The target is an IPExxxVDY family protein from Bacteroidota.

Target sequence: MAAKKNVIKVDPFDDLIVICISSTGKDYALAWHINDKLGLELSRRDDLLKADTFGDLSFSFYYFDEGENQNIFNLIANNSEGNLLLSLPLRTDYFLIIRNRINEARLTQILNTLRSIPQVQLAYQLDLSKHKQVDVMLEEVEFHELSTLKKQQKRQHKN

Starting minibinder sequence: QSLLEFFPDPGEFENPEDLLEDLEEAEEALEETLAQRGEDGRNAEFLRENLEAVRAFREALESALEEYGPNSPEYKEALRLREKYQ

This is the structural model for those sequences.
Amino acid sequence: MAAKKNVIKVDPFDDLIVICISSTGKDYALAWHINDKLGLELSRRDDLLKADTFGDLSFSFYYFDEGENQNIFNLIANNSEGNLLLSLPLRTDYFLIIRNRINEARLTQILNTLRSIPQVQLAYQLDLSKHKQVDVMLEEVEFHELSTLKKQQKRQHKN
Amino acid sequence: QSLLEFFPDPGEFENPEDLLEDLEEAEEALEETLAQRGEDGRNAEFLRENLEAVRAFREALESALEEYGPNSPEYKEALRLREKYQ
């Protein structure tokens, strides 16, 4: 029934920021440094899966919700054994996604802090208006986050 | 450790104009980061070298595309320039 379709398109990602990170080292080392320097508690969740002709590609996925309607953070690896989650003009090893509208002063502080991590070679905010393929990735992340949380709640239920 | 290392094979882009736009956006990101970090900031030389590489690649592609077109040997040779900076 077509009556539920919105006739006015709203940008579903106008409240989030994507930071592209070029870095050396392992995902868990980067996550640890981010937690230490930014006071976050990123924790590993089920890997993000991307369907491929030869089977699913699996990308490291980290999550932290500050609660109280503050920001939600995802750290996601862009490379799985040479296969990319998203192809961009610059080598991107990780995405840090920040949801729920972050104020500009905090975003600047986060970027400066990321750039202080020895493993980080480059960190910059991606212009989402110029990279429509990012929308597909962001939709997949949103779905993954909801599905993973539901599965974990279900499996952790004692009965 | 080039920032072009994981850049997709340029021959996989269907539209040369989209490739050129992506390279222009990469140049802008590198320029902005250099401005924020300054000449003596962490990785400034790495960023300058990569900006020069991306710019050289984009200019070669743009020139070849404009003069010879997307199916020309000249454009295909310009696409190979990326390998120089890996």

Every structure and every change in binding described here comes from computation, and none has been measured.

The first design changes binder glutamate 25 to glycine and asparagine 43 to tyrosine. Under these replacements, predicted affinity drops steeply. In the starting binder, Glu25 on the first helix lies against target Lys130 and hydrogen-bonds to target His131, while loop residue Asn43 bonds to the backbone of target Val120. Glycine removes the first side chain and tyrosine may be too bulky for the second site, but the variant cannot be placed reliably, so either could be responsible. The starting binder remains the incumbent.

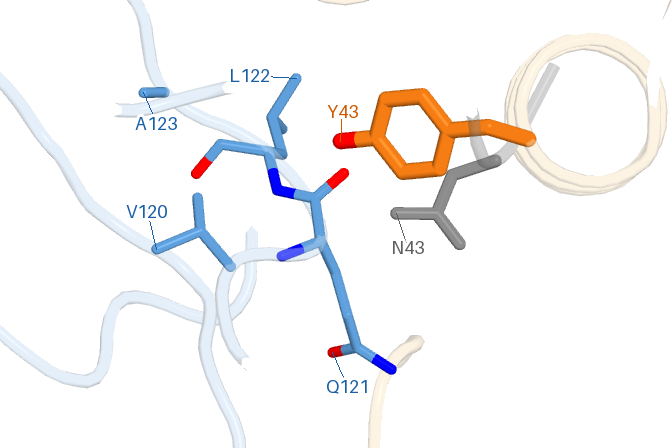
Asparagine 43 to tyrosine, overlaid on the earlier pose near target Val120 to Ala123, with the old side chain gray, the new one orange and target residues blue. These views use one predicted model apiece and draw its polar contacts as dashes; the text follows the consensus of the predictions, so the two can differ.

The next design changes glutamine 1 to tyrosine and leucine 3 to glutamate in the binder's N-terminal loop. With these in place, predicted binding falls sharply. Gln1 only grazes the target in the incumbent, but Leu3 makes a backbone-to-backbone hydrogen bond with target Arg91. Glutamate could make that bond too, so any harm it does probably comes from putting charge in place of a hydrocarbon. No dependable pose emerges to show this, and neither replacement is kept.

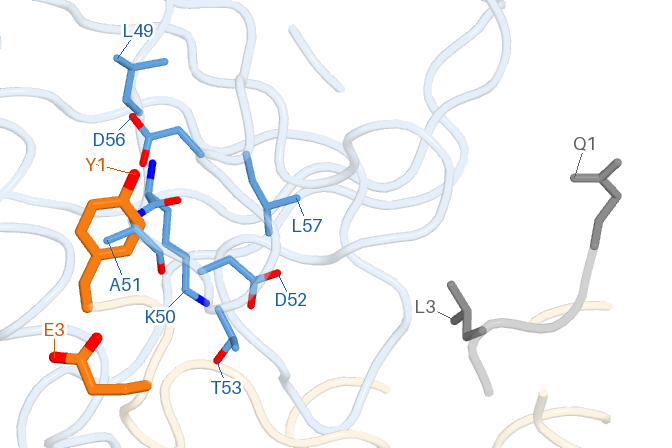
Leucine 3 to glutamate and glutamine 1 to tyrosine, overlaid on the earlier pose, with target Leu49 to Thr53, Asp56 and Leu57.

Changing threonine 33 to histidine and arginine 42 to leucine enhances predicted affinity for the target. On the first helix, Thr33 touches target Leu122. His33 keeps that contact, reaches target Arg115 and hydrogen-bonds to the backbone of target Ala123. In the following loop, Leu42 retains the arginine's contact with target Pro118 and adds target Ser116. Binder Glu25 also gains a bond to the backbone of target Asp127. A polar ring beside an exposed strand and a hydrocarbon against proline are both plausible gains, and the pair goes forward as the incumbent.

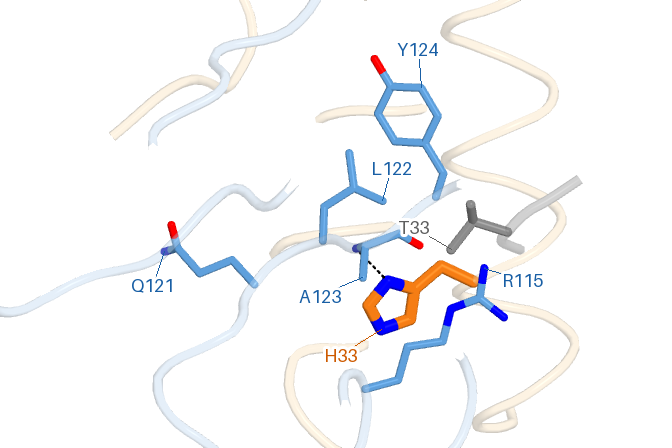
Threonine 33 to histidine, with target Arg115 and Gln121 to Tyr124.

Under glutamate 32 to histidine and glutamine 36 to glycine, computed affinity moves far downward. In the incumbent these first-helix residues face a target helix, Glu32 forming a salt bridge with target Arg115 and Gln36 hydrogen-bonding to target Asn112. The replacements remove the negative charge and the amide, and glycine may also loosen the binder's helix. The variant's placement is too uncertain to distinguish these effects, and the incumbent stays.

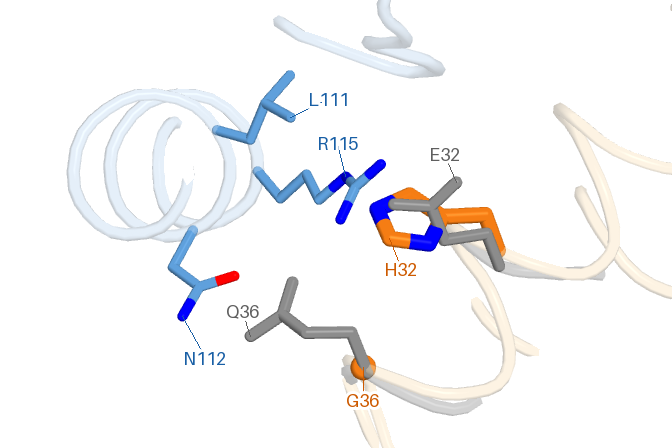
Glutamate 32 to histidine and glutamine 36 to glycine, overlaid on the earlier pose beside target Leu111, Asn112 and Arg115.

Another design combines glutamate 5 to aspartate, phenylalanine 7 to arginine, proline 8 to phenylalanine and glutamate 21 to aspartate. With these in place, predicted binding rises. The N-terminal loop settles differently. Where Glu5 only brushes target Arg91, Asp5 rests against it and makes a backbone hydrogen bond with target Pro89. Position 7 moves from Pro89 to target Leu84, while position 8 shifts from target Ser87 and Leu88 to cover Leu88 and Pro89, a nonpolar patch suited to an aromatic ring.

Binder Ser2 gains a backbone bond to Arg91, although binder Leu3 and Phe6 give up some packing. Asp21, on the first helix, preserves its predecessor's backbone bond to target Lys130. The loop rearrangement is the likeliest source of the gain, and all four replacements enter the incumbent.

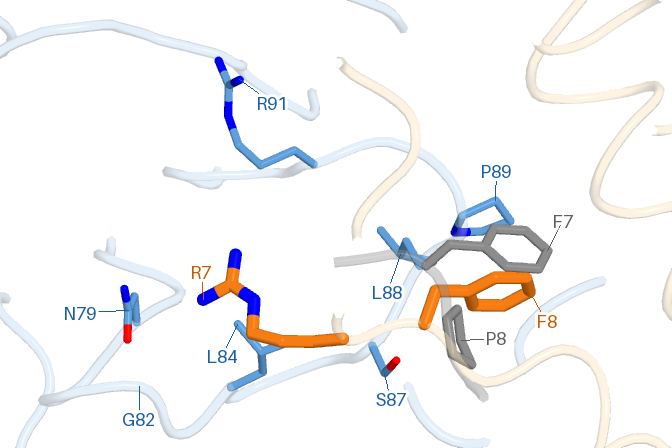
Proline 8 to phenylalanine and phenylalanine 7 to arginine, with target Asn79, Gly82, Leu84, Ser87, Leu88, Pro89 and Arg91.

Changing phenylalanine 6 to glutamate and phenylalanine 46 to methionine reduces predicted affinity. Neither residue at loop position 6 touches the target consistently, and Met46 on the second helix lies against target Gln121 as the phenylalanine does. These direct contacts do not explain the decline. New contacts appear elsewhere, but binder Leu42 loses target Ser116 and binder Leu47 loses target Leu122. The incumbent is retained.

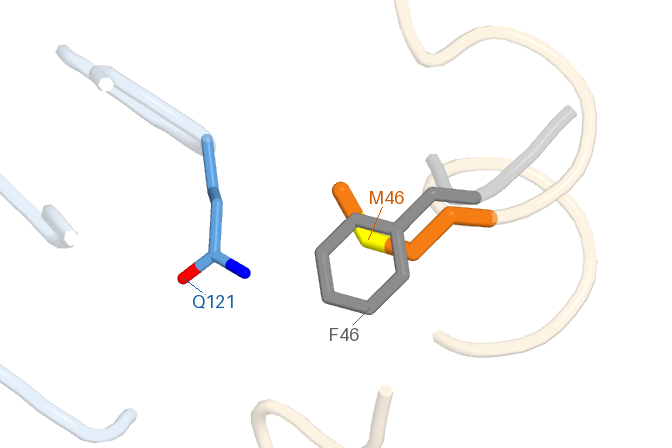
Phenylalanine 46 to methionine beside target Gln121.

Under arginine 37 to aspartate and leucine 47 to methionine, modelled affinity moves downward. The long Arg37 side chain on the first helix lies along target Arg115, which the short aspartate hardly reaches despite its complementary charge. Leu47 on the second helix meets target Leu122, whereas methionine only skims target Gln121. Lost packing at either site could account for the result, and the design is set aside.

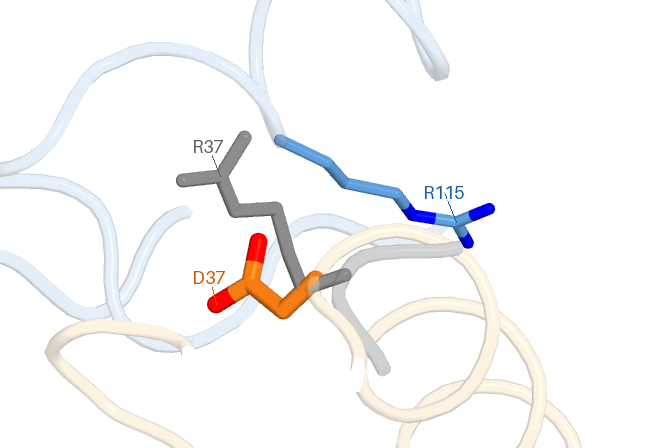
Arginine 37 to aspartate near target Arg115, with the old binder overlaid on the new pose.

With glutamate 32 changed to aspartate and glutamine 36 to alanine, predicted binding stays about level. Position 32 has only slight contact with target Arg115 before and after. Ala36 gives up the hydrogen bond to target Asn112 and sits against Arg115 instead. That bond therefore seems dispensable, and the earlier collapse with His32 and Gly36 probably has another cause. The incumbent is unchanged.

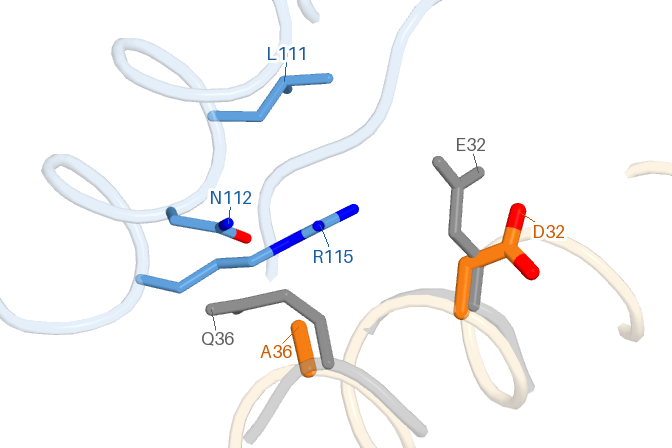
Glutamine 36 to alanine and glutamate 32 to aspartate, with target Leu111, Asn112 and Arg115.

Changing leucine 3 to isoleucine and leucine 42 to methionine lowers expected affinity. Ile3 keeps the backbone bond to target Arg91 and the contact with target Leu122, and adds packing against target Leu90 and Arg91. Met42 meets target Ser116 and Pro118 just as leucine does. The local contacts offer no clear reason for the loss, though binder Leu47 again parts from Leu122. Both leucines stay.

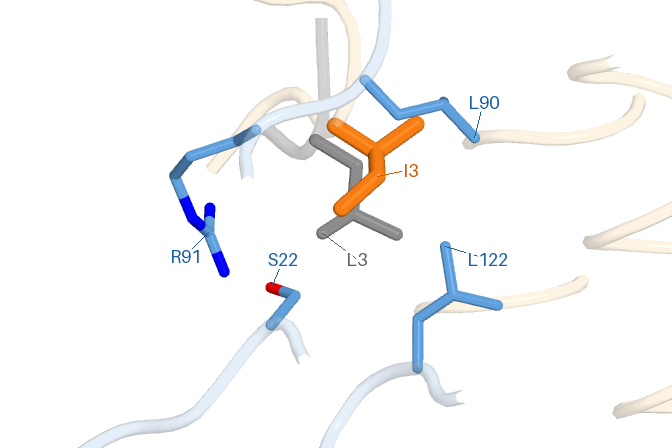
Leucine 3 to isoleucine, with target Ser22, Leu90, Arg91 and Leu122.

Under aspartate 22 to glutamine and glutamate 62 to glutamine, predicted affinity moves upward. Asp22 on the first helix is at the margin of target Pro89, Lys130 and His131. The longer, neutral glutamine hydrogen-bonds to the Lys130 backbone and to His131, and also lies against the histidine. An amide can donate as well as accept hydrogen bonds, which may suit this loop. Elsewhere, binder Arg7 bonds to the backbone of target Gly82, binder Asp21 meets Lys130 and binder Leu23 meets Pro89. Position 62 on the second helix has no lasting target contact in either form, making Gln22 the likelier contributor. Both replacements join the incumbent.

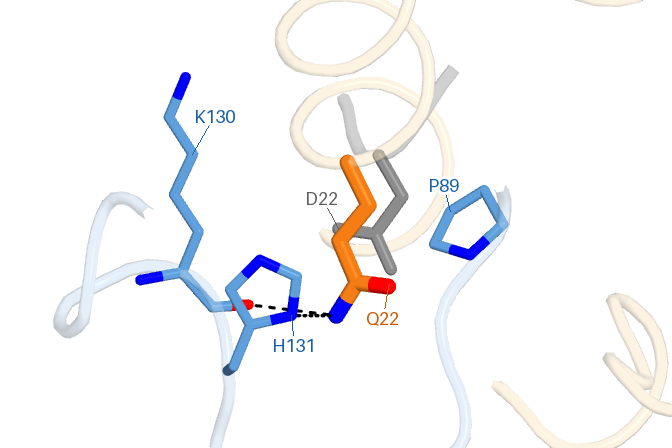
Aspartate 22 to glutamine, with target Pro89, Lys130 and His131.

The next design alters the first helix with aspartate 18 to glutamine, glutamine 22 to asparagine, glutamate 32 to glutamine and glutamine 36 to isoleucine. With these in place, computed binding falls a long way. Position 18 stays peripheral, near target Lys132, and Asn22 keeps the bonds to target Lys130 and His131. Gln32 loses the salt bridge to target Arg115, and Ile36 leaves target Asn112 for Arg115. Binder Asn43 also loses its bond to target Val120, and binder Glu25 its contact with Lys130. Removing two acids near basic target residues may contribute, but no single replacement can be blamed. None is kept.

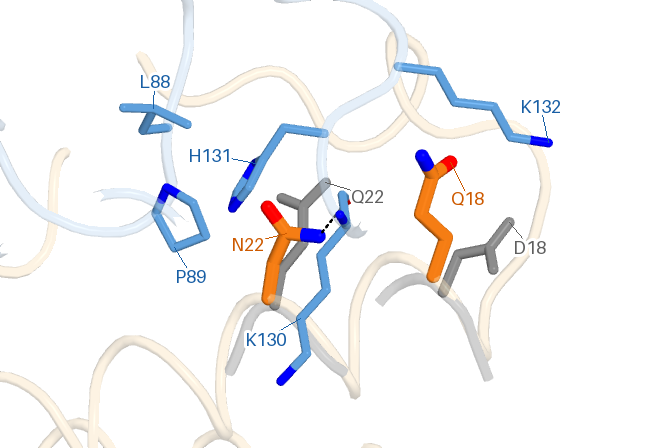
Glutamine 22 to asparagine and aspartate 18 to glutamine, with target Leu88, Pro89 and Lys130 to Lys132.

Changing glutamate 14 to aspartate and lysine 84 to glutamine is roughly neutral for predicted affinity. These binder positions, in a loop and the third helix respectively, make no sustained target contact before or after. Contacts lapse elsewhere, including the bond from binder Arg7 to target Gly82, at no evident cost. The incumbent stands.

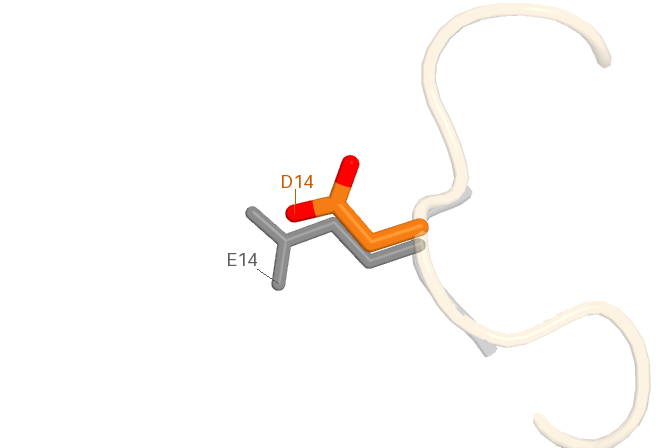
Glutamate 14 to aspartate, with no target residue near enough to draw.

Under leucine 30 to isoleucine and asparagine 43 to lysine, modelled affinity hardly moves. Ile30 on the first helix covers the same target Leu90 and Leu122 as leucine. Lys43 keeps the bond to the backbone of target Val120 and adds bonds to the backbones of target Arg115 and Ile117, as suits a flexible amine among carbonyls. The cost of taking that charge out of water, or the loss of binder Arg37's contact with Arg115, may offset the gain. The incumbent holds.

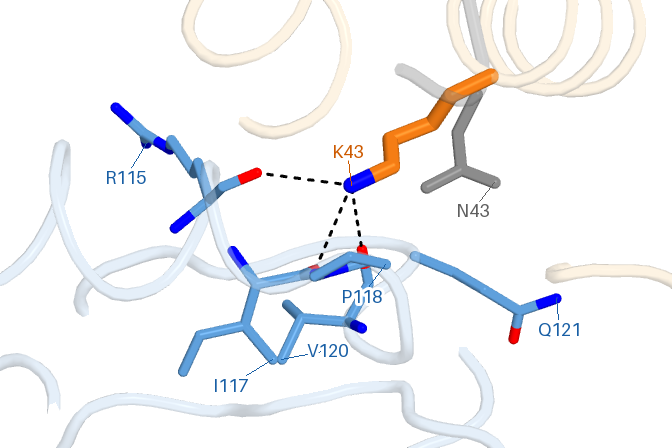
Asparagine 43 to lysine, with target Arg115, Ile117, Pro118, Val120 and Gln121.

With leucine 3 changed to isoleucine and alanine 29 to leucine, predicted binding falls sharply. Ile3 again preserves the backbone bond to target Arg91 and adds target Leu90. Ala29 on the first helix sits against target Tyr124, and the larger leucine also reaches target Leu122. However, binder Gln22 loses its bonds to target Lys130 and His131, suggesting that the added bulk displaces the helix. Ile3 also appears in an earlier weaker design, so it may share responsibility. Neither replacement is adopted.

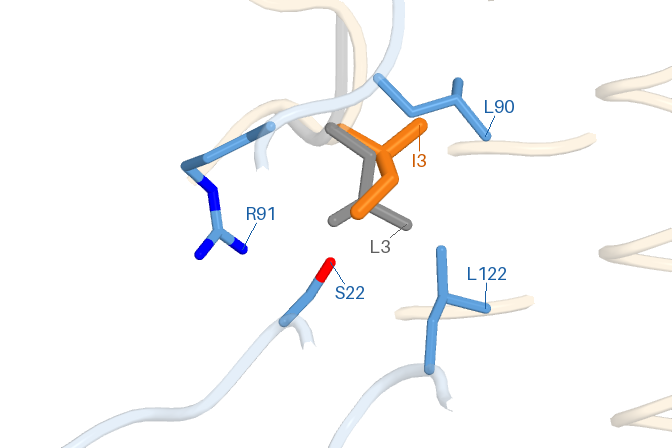
Leucine 3 to isoleucine, shown with target Ser22, Leu90, Arg91 and Leu122.

Changing leucine 4 to valine and arginine 7 to isoleucine in the N-terminal loop reduces predicted affinity. Position 4 only brushes target Pro89 either way. Arg7 hydrogen-bonds to target Asn79 and the backbone of target Gly82 while lying along target Leu84. Isoleucine, shorter and without a polar tip, maintains none of these contacts, which probably explains the decline. The incumbent remains.

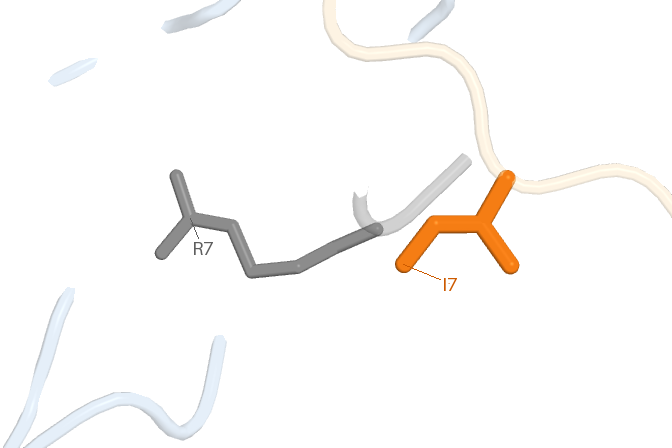
Arginine 7 to isoleucine, with the old binder overlaid on the new pose and no target residue within drawing range.

Under glutamine 36 to serine and asparagine 43 to lysine, expected affinity is essentially unchanged. Ser36 exchanges contact with target Asn112 for a hydrogen bond to target Arg115. Lys43 again extends the asparagine's bonding from the backbone of target Val120 to those of Arg115 and target Ile117. Meanwhile, binder Leu42 loses target Pro118 and binder Leu47 loses target Leu122, so new polar bonds may simply be traded for packing. The incumbent is kept.

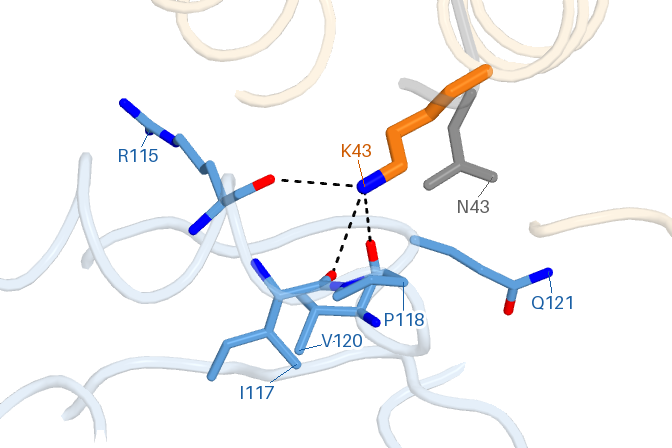
Asparagine 43 to lysine, shown with target Arg115, Ile117, Pro118, Val120 and Gln121.

With glutamate 14 changed to aspartate and phenylalanine 46 to methionine, predicted binding stays about level. Position 14 remains away from the target, and Met46 takes over the contact with target Gln121. This tolerance points toward Glu6 as the cause of the earlier decline involving Met46, although the surrounding sequence differs. Binder Leu47 loses target Leu122 here too, so that loss alone need not be costly. The incumbent is not displaced.

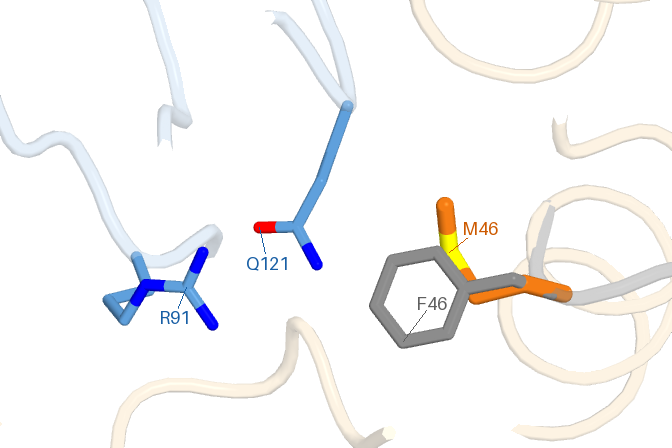
Phenylalanine 46 to methionine, with target Arg91 and Gln121.

The best design overall carries Asp5, Arg7, Phe8, Asp21, Gln22, His33, Leu42 and Gln62. It is predicted to bind far better than the starting binder, and its interface is modelled with confidence.

Final sequence: QSLLDFRFDPGEFENPEDLLDQLEEAEEALEEHLAQRGEDGLNAEFLRENLEAVRAFREALQSALEEYGPNSPEYKEALRLREKYQ

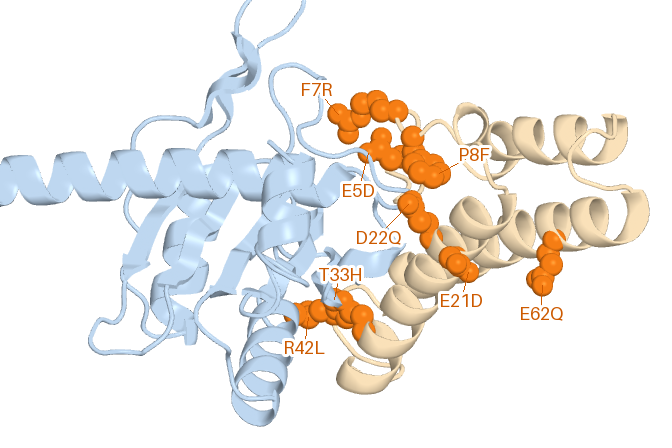
The whole final complex, with the target pale blue, the binder pale orange and side chains that differ from the start as orange spheres.

The predictions favor a binder that covers the target's nonpolar surface and hydrogen-bonds to the exposed backbone around it. At the centre, small binder residues Ala26 and Ala29 face target Leu90 and Tyr124, while binder Leu3, Leu30 and Leu47 gather around target Leu122. Binder His33 adds a polar ring that reaches the backbone of target Ala123. In the N-terminal loop, the favored arrangement has backbone bonds to target Pro89 and Arg91, an aromatic residue at binder position 8 over target Leu88 and Pro89, and a long hydrogen-bond donor at position 7.

At one edge, the predictions favor binder Gln22 and Glu25 against target Lys130 and His131. At the other, they favor an acid at binder position 32 and a long side chain at 37 beside target Arg115, leucine at 42 against target Pro118, and asparagine or lysine at 43 for the backbone of target Val120. Binder position 36 tolerates alanine or serine, 30 isoleucine and 46 methionine.

Because the replacements come in groups, the cautions are provisional. Weaker predicted binding accompanies glycine in the first helix, added bulk at binder position 29, tyrosine at 43, glutamate at 3 or 6, aspartate at 37, and isoleucine at 3 or 7. Extra local contacts are a poor guide unless the rest of the interface stays seated.